Tuning a minibinder against a Mobiluncus ThiB protein

The starting design is a 91-residue minibinder with three helices, two of which lie against the target, a thiB family ABC transporter substrate-binding protein from Mobiluncus. All structures and binding outcomes here are computed estimates, not measurements.

Target sequence: MCAALLAGCTDSRPTSSATGTPGTDSNKSSGTVTLVTYDSFPLSDETAAAFTDKTGYKLKVVKNGDGVELTNKLILTKDAPLGDAVFGFDNNTAQAAVDAGALADFTGKLAPSVQKLRGDSKQLVPVDRGEVCVNYDVSYFQKKGQQPPATFDDLTKPEYKNLTVVEDPRTSTPGLAFLLSTIKAKGENGWMDYWKSLKANGVKSVGSWDDAFNVDFTAGSNDNGSAAYPIMVSYASSPAWAVSDDGSVSTIGNVPATCYQQVEYAGVLKGAKNPAGAAALVQFLTEETAQKDLTENNYMYPVLDSVQLPEPLAKFGAPSGQAAVLKEADVVKNREAWVRSWASIMG

Starting design: LKKKKRSAKFEERLKKLEAIFELMKIVFENYRRSRRERLSRRIRERLLEKFERRMRSLFDVLFRLMSQMDPEDQEEFMEILREEFEELFRQ

Co-folded model of the target and the binder:
């Protein structure tokens, strides 16, 4: 794992090229770029080495909680930034960091599909897309002879009591997206009663996707018997993680009616010690090498049109075709109040 | 604390410290809730390690903010934090 990274990631200095290749090789930079990101971000050593080979910068990755928690920390530390670049906030949180002045402008050229998705933003650069959806353990429901949940309302029914884990919207990106999905589905007058019903039905809240998937979810990475929750908030893409050896089935199912749209962003931190390296990294994250790696290892949908979904993702974790989304302005206006109301119900 | 010590700059920093402390409370509550479950030793250790890492990150944020203050303001913020910490763990 680290051998390719170490081979390519010495603190390379811009060289007067003694290698005899005039041109772009002599333009490589040196130094370290610190990327602050969420705990589940799985950039491969090969991709980190490719970044260093292309740019001369050494990549240092600092994992810092889940996406909402990360966003809050960026805002709080804007005058003493945690690193040079950030990845892992989304369409539901990133504008708050922009409004707080935590991000510098990004002026690099982006492929047309990326620029179209970016729109008028000067600070935020789209890196991936996804859909946050309720997932379930197929084997659990097969063994019980029970239908898996199909709707938001199913999660409140007695037969699903004590079966669901969600993430805390105060710290977690999928937790926030699921809250917003319930608000979209139930409306201003219904979403709080829905959550009161979920609480009465034994819904568990945890601080991050990683904790939900790797500790609580019965179809997750937990190594046995201590996982107790066959239903979790995850992604439309998550079934691709659990495909059988022969490629025929997945042990994770999706509830399309619960899906909510997500776009995740990268940006340059205002006050970065290495702003040029940060911009190079943000650029690189939108390019083919990084896009393929993030798609295959993080199972997010690419923003670069030339990158296709790998077969497990295309077959088992494709977009639902029905994911909801609230208007960004409504989220910016109401998010804090909605999250406070959620905390009051679930506390 | 006296009102004349509450300049706009001090008030802005105080709001940031309160926000950090609120995040610490949320992280602690999520950890405490998880510890109520009957869990294997491996999972309990994993949860503790992640909790410690998250708390260290939040203390780093706290200390970054405090290091930018003069000693008098630092002392005042430490008193506020001590009071908040005592109240958090009172019962």
């Amino acid at each position: 794992m680290c051998a390719a990274l170490l081979a390519g990631c010495t603190d390379s200095r811009p060289t007067s090229s003694a290698t005899g290749t005039p041109g772009t090789d002599s333009n490589k930079s040196s130094g370290t770029v610190t990327l602050v990101t969420y705990d589940s971000f799985p950039l491969s050593d090969e991709t980190a080495a490719a970044f260093t080979d292309k740019t001369g910068y050494k990549l240092k990755v600092v994992k810092n909680g889940d996406g909402v928690e990360l966003t809050n920390k960026l805002i709080l530390t804007k005058d003493a930034p945690l690193g040079d670049a950030v990845f892992g906030f989304d369409n539901n949180t990133a504008q708050a960091a922009v409004d707080a002045g935590a991000l510098a402008d990004f002026t690099g050229k982006l492929a047309p599909s990326v620029q179209k998705l970016r729109g008028d933003s000067k600070q935020l650069v789209p890196v991936d897309r996804g859909e946050v959806c309720v997932n379930y353990d197929v084997s659990y429901f097969q063994k019980k002879g029970q239908q898996p949940p199909a709707t938001f309302d199913d999660l409140t029914k007695p037969e699903y009591k004590n079966l669901t884990v969600v993430e805390d919207p105060r710290t977690s990106t999928p937790g926030l997206a699921f809250l917003l999905s319930t608000i979209k589905a139930k409306g201003e007058n219904g979403w709080m009663d829905y959550w009161k019903s979920l609480k009465a039905n034994g819904v568990k809240s945890v601080g991050s996707w990683d904790d939900a998937f790797n500790v609580d979810f019965t179809a997750g990475s937990n190594d046995n018997g201590s996982a107790a929750y066959p239903i979790m908030v995850s992604y439309a893409s998550s079934p691709a993680w659990a495909v059988s050896d022969d490629g025929s089935v997945s042990t994770i199912g999706n509830v399309p009616a619960t899906c909510y749209q997500q776009v995740e962003y990268a940006g340059v931190l205002k006050g970065a010690k290495n702003p040029a390296g940060a911009a190079a990294l943000v650029q690189f994250l939108t390019e083919e090498t990084a896009q393929k790696d993030l798609t295959e290892n993080n199972y997010m949908y690419p923003v670069l049109d030339s990158v296709q979904l790998p077969e497990p993702l295309a077959k088992f974790g494709a977009p639902s075709g029905q994911a909801a989304v609230l208007k960004e302005a409504d989220v910016v206006k109401n998010r804090e109040a909605w999250v406070r109301s959620w905390a009051s119900i679930m506390g | 604390l006296k009102k004349k010590k509450r300049s706009a700059k001090f008030e802005e920093r105080l709001k940031k410290l309160e926000a950090i402390f609120e995040l610490m409370k949320i992280v602690f509550e999520n950890y405490r809730r998880s510890r109520r479950e009957r869990l294997s030793r491996r999972i309990r250790e994993r949860l503790l390690e992640k909790f410690e890492r998250r708390m260290r990150s939040l203390f780093d944020v706290l200390f970054r903010l405090m290091s930018q203050m003069d000693p008098e303001d630092q002392e005042e913020f430490m008193e506020i934090l001590r009071e908040e910490f005592e109240e958090l763990f009172r019962q």

On the binder's first helix, K16 and A19 rest on target L76, I26 lies against target R170, and N30 hydrogen-bonds to target D168. On the second, R42, R46 and K50 form salt bridges with target aspartates, I43 covers target V215, and L58 and V61 lean on target K73. Every mutation below is in the binder.

Problem: Does L65→A strengthen or weaken the complex?

Solution: It is predicted to weaken it. Both side chains only graze target L76 from the second helix, while binder N30 and R42 lose their links to target D168 and D223. The leucine may support the binder's own shape.

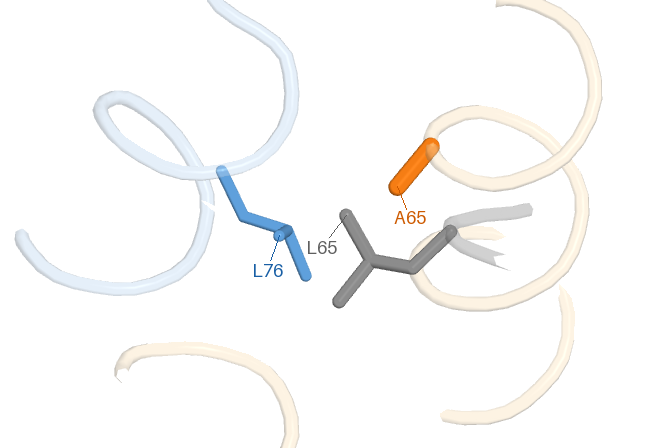
L65→A beside target L76, with the old side chain gray, the new one orange and the target blue. These views use one predicted model apiece and draw its polar contacts as dashes; only those that persist from model to model count as bonds in the text.

Problem: Is L47→F/R54→F/R64→M a stronger or weaker binder than the running best?

Solution: Far weaker, by prediction, with no reliable bound arrangement. These second-helix mutations remove two positive charges, including R64, which hydrogen-bonds to the backbone of target A80 and P81. No single mutation can be blamed.

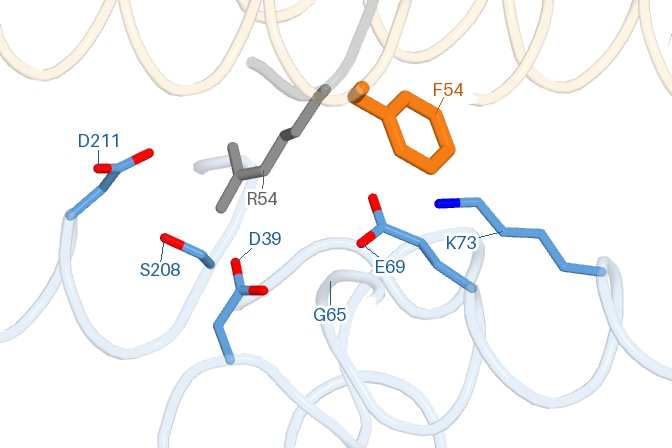
R54→F among target D39, G65, E69, K73, S208 and D211.

Problem: Could you say whether I43→F/R54→E/D60→E is favorable for binding?

Solution: It is predicted to be unfavorable. Binder F43 finds new packing around target N214 and D223, but binder E54 puts a negative charge near target D39 and E69. Repulsion is a plausible cause, though it is not isolated here.

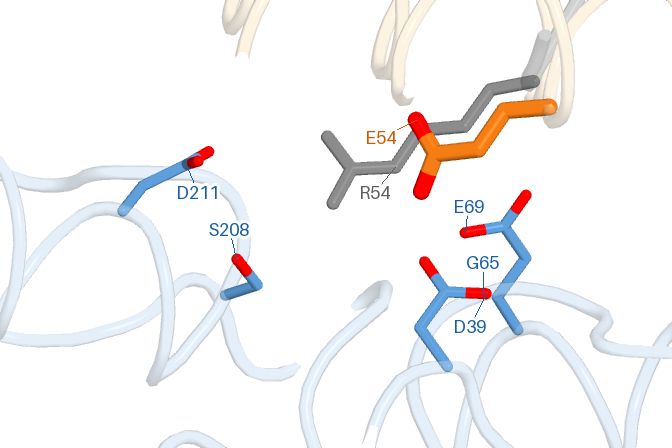
R54→E among target D39, G65, E69, S208 and D211.

Problem: Is I20→G deleterious to binding?

Solution: Yes, severely so in the prediction. Either residue merely brushes target L76, although binder K16 now sits near the like charge of target K78. Glycine is flexible and has no side chain, so it may destabilize the first helix.

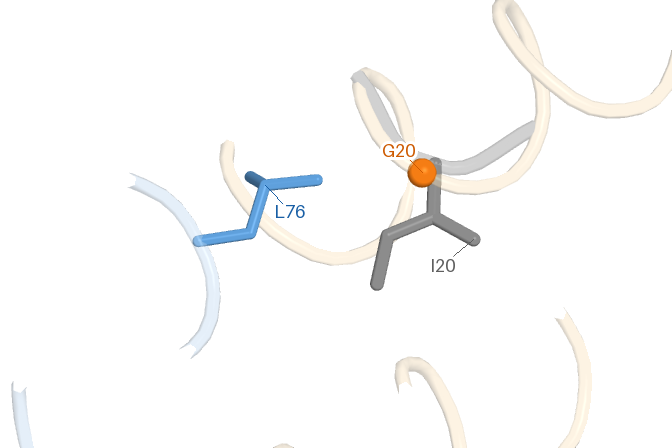
I20→G beside target L76.

Problem: How does binding shift, if at all, with I26→W/S57→Y/R64→V?

Solution: Predicted binding shifts far downward, and no convincing placement emerges. Bulky rings replace binder I26, against target R170, and binder S57, hydrogen-bonded to target N64 and K73. Crowding could be responsible, as could losing the hydrogen bonds of binder R64.

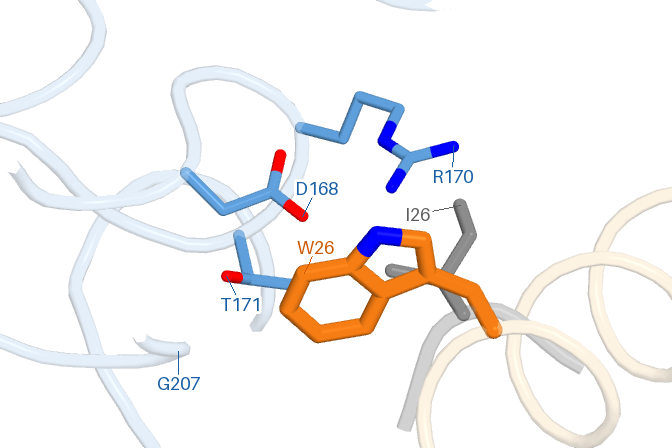
I26→W laid onto the earlier design's pose, near target D168, R170, T171 and G207.

Problem: Does N30→Q strengthen or weaken the complex?

Solution: It strengthens the modelled complex and becomes the running best. This first-helix amide keeps its hydrogen bond to target D168 and its contact with G207, and adds a hydrogen bond to target T171, probably thanks to glutamine's extra reach. Binder K50 and V61 also gain contacts.

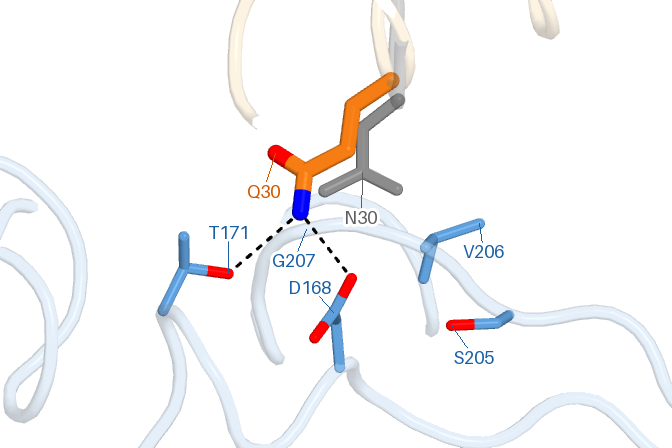
N30→Q among target D168, T171, S205, V206 and G207.

Problem: Is the F85→L variant a stronger or weaker binder than the running best?

Solution: Neither; it is expected to bind about equally and is not kept. Neither residue makes lasting contact with the target from this third-helix position.

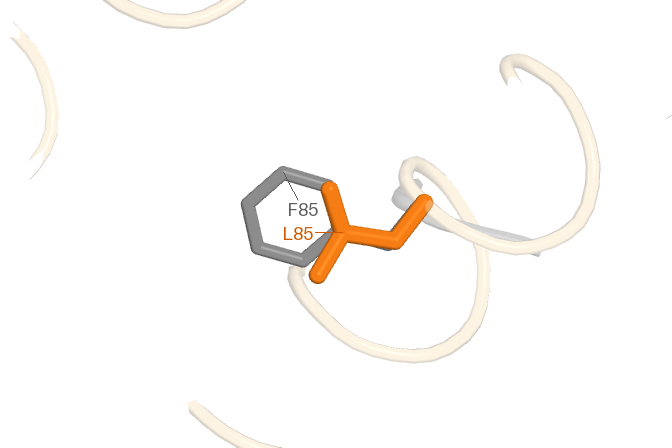
F85→L, with no target residue close enough to draw.

Problem: Is K16→R/F63→K/Q68→L a favorable change?

Solution: It is predicted to be neutral and is set aside. Binder R16 preserves the salt bridge to target D79 and adds a hydrogen bond to the backbone of target L76. Binder L68 settles against D79 too, while position 63 stays off the interface. Binder V61 loses touch with target L76, perhaps offsetting the gains.

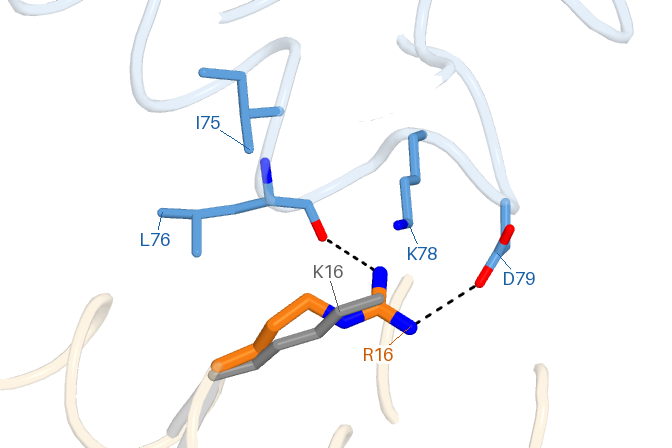
K16→R near target I75, L76, K78 and D79.

Problem: Is S40→T/K50→N/V61→L deleterious to binding?

Solution: Yes, according to the prediction. Binder K50 forms salt bridges with target D210 and D211, whereas asparagine manages only a hydrogen bond to D211. Losing charge beside this acidic patch probably hurts, but the binder also moves and its positions 58 and 61 lose packing.

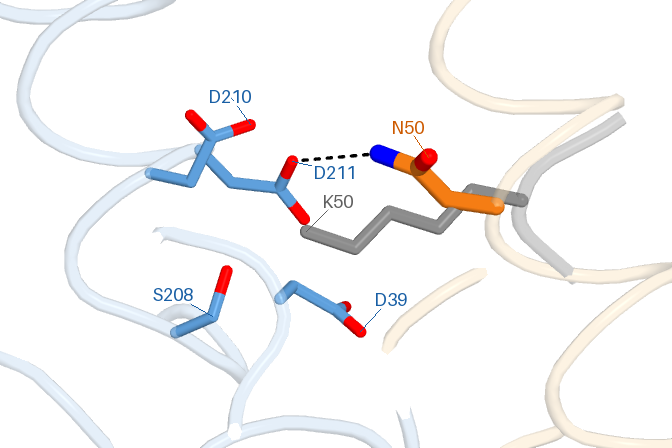
K50→N near target D39, S208, D210 and D211.

Problem: How does binding shift, if at all, with Q30→K?

Solution: Computed binding drops sharply. Lysine gains a salt bridge to target D168 and hydrogen bonds to target S205, but loses the bond to target T171 and approaches the target's positive R170 as the binder shifts. A site bordered by both charges seems better served by a neutral amide.

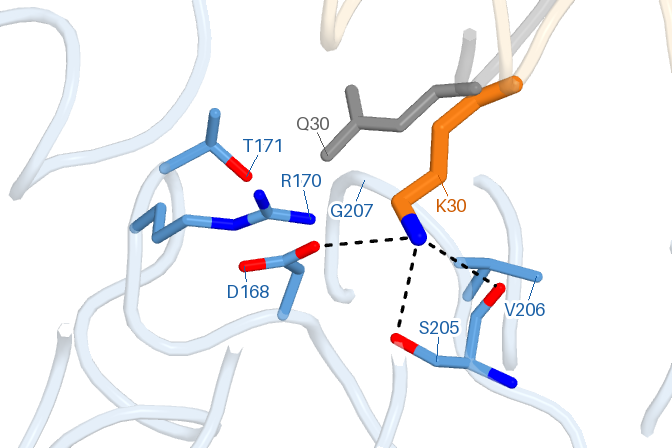
Q30→K among target D168, R170, T171 and S205.

Problem: Does L23→V/L58→N/Q68→L strengthen or weaken the complex?

Solution: It weakens the modelled complex. Binder V23 still meets target E69, but binder N58 hardly reaches target K73, where leucine sat snugly. The binder moves, and its K16 loses the salt bridge to target D79. Lost hydrophobic packing may contribute, though the mutations cannot be separated.

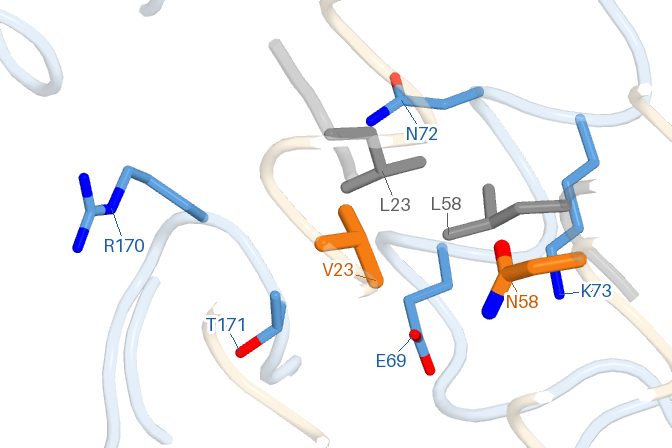
L23→V/L58→N near target E69, N72, K73, R170 and T171.

Problem: Is the L88→I variant a stronger or weaker binder than the running best?

Solution: Neither; predicted binding is about the same, and the running best stands. This conservative third-helix swap has no persistent target contact before or after.

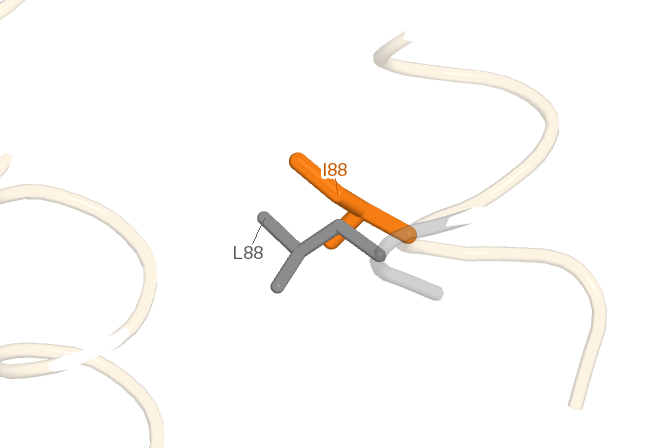
L88→I, with no target residue close enough to draw.

Problem: Could you say whether R54→L is favorable for binding?

Solution: It is predicted to be highly unfavorable, leaving no dependable placement on the target. In the running best, binder R54 forms a salt bridge with target E69, which leucine cannot make. Together with the designs carrying phenylalanine or glutamate here, this suggests that the acidic surroundings call for a positive charge.

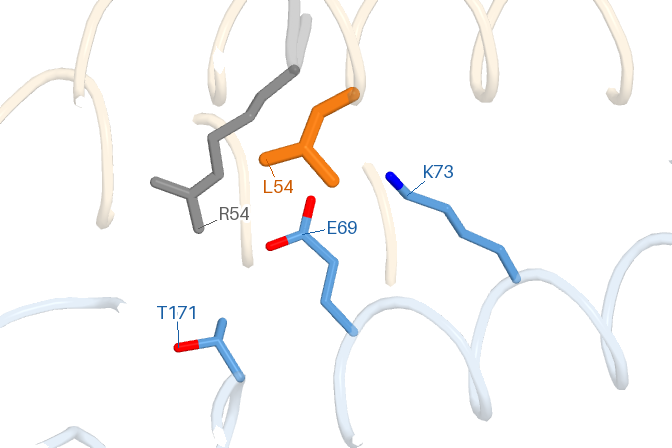
R54→L laid onto the earlier design's pose, near target E69, K73 and T171.

Problem: Is L58→P deleterious to binding?

Solution: Yes, the predicted loss is large, and no trustworthy complex emerges. The mutation removes the leucine resting on target K73. Proline also lacks the backbone hydrogen that helices depend on, so it probably distorts the second helix.

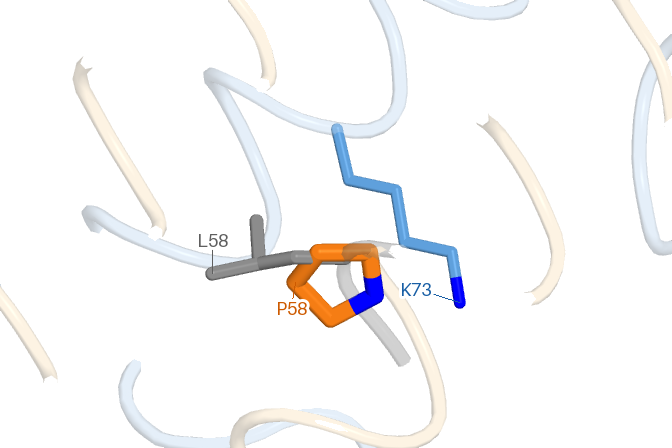
L58→P beside target K73.

Problem: How does binding shift, if at all, with I43→S/R46→H/F85→L?

Solution: Predicted binding shifts upward, and all three mutations join N30→Q in the running best. Binder H46 trades a salt bridge with target D210 for hydrogen bonds to D210 and D211, and nestles against target N214 and V215. The smaller binder S43 still touches V215. Binder E37 gains contacts with target K204 and Y229, while binder K50 lets go of target S208 and D211. F85→L was neutral alone, so the second-helix pair is the likelier source of the gain.

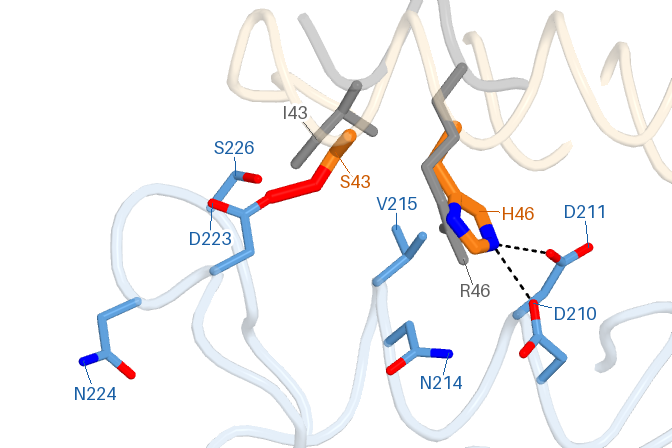
I43→S/R46→H among target D210, D211, N214, V215 and D223.

Problem: Does Q68→L/M78→L/R82→E strengthen or weaken the complex?

Solution: It is predicted to do neither and is not carried forward. Binder L68 again rests on target D79, and the two third-helix positions make no stable contact with the target.

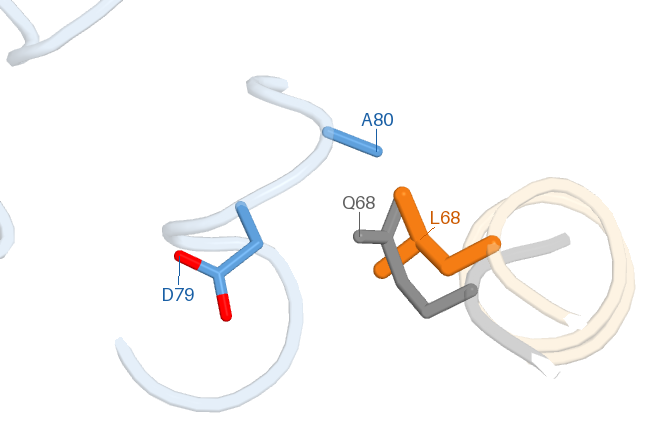
Q68→L beside target D79 and A80.

Problem: Is K16→R/S57→G/R90→S a stronger or weaker binder than the running best?

Solution: Neither; it is expected to bind comparably, so the running best stays. Binder R16 adds a salt bridge to target D79 and a hydrogen bond to the backbone of target L76, while binder G57 gives up hydrogen bonds to target N64 and K73. These effects may cancel, or both may be small. Binder position 90 lies off the interface.

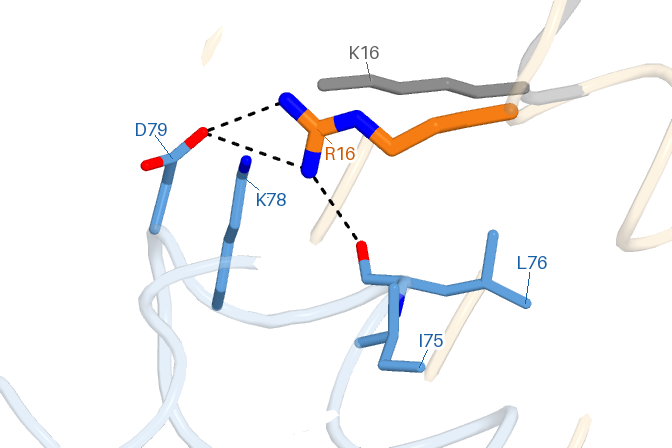
K16→R near target I75, L76, K78 and D79.

The best design overall carries N30→Q/I43→S/R46→H/F85→L and is predicted to bind far better than the start, with a confidently modelled interface.

Final design: LKKKKRSAKFEERLKKLEAIFELMKIVFEQYRRSRRERLSRRSREHLLEKFERRMRSLFDVLFRLMSQMDPEDQEEFMEILREELEELFRQ

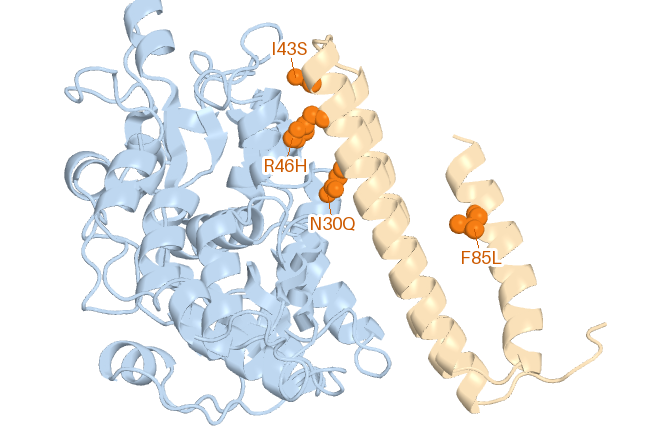
The final complex, with the target pale blue, the binder pale orange and the side chains that differ from the start as orange spheres.

The predictions favor a binder that reaches this target through its first two helices. At binder position 30, they prefer a neutral amide long enough to meet both target D168 and T171. They favor arginine at binder 54, facing target E69, and less certainly lysine at 50, near target D39 and D210. Serine at binder 43 and histidine at 46 do well together around target D210, D211 and V215. Near target K73 and L76, the favored binder side chains are hydrophobic: I20 and L65, and probably L58 and V61. The third-helix mutations tried appear to matter little.

The predictions argue against lysine at binder 30, uncharged or acidic replacements at 54, glycine at 20, proline at 58 and trimming L65 to alanine. Even a side chain that only grazes the target can be worth keeping, probably because it holds the binding helices in shape.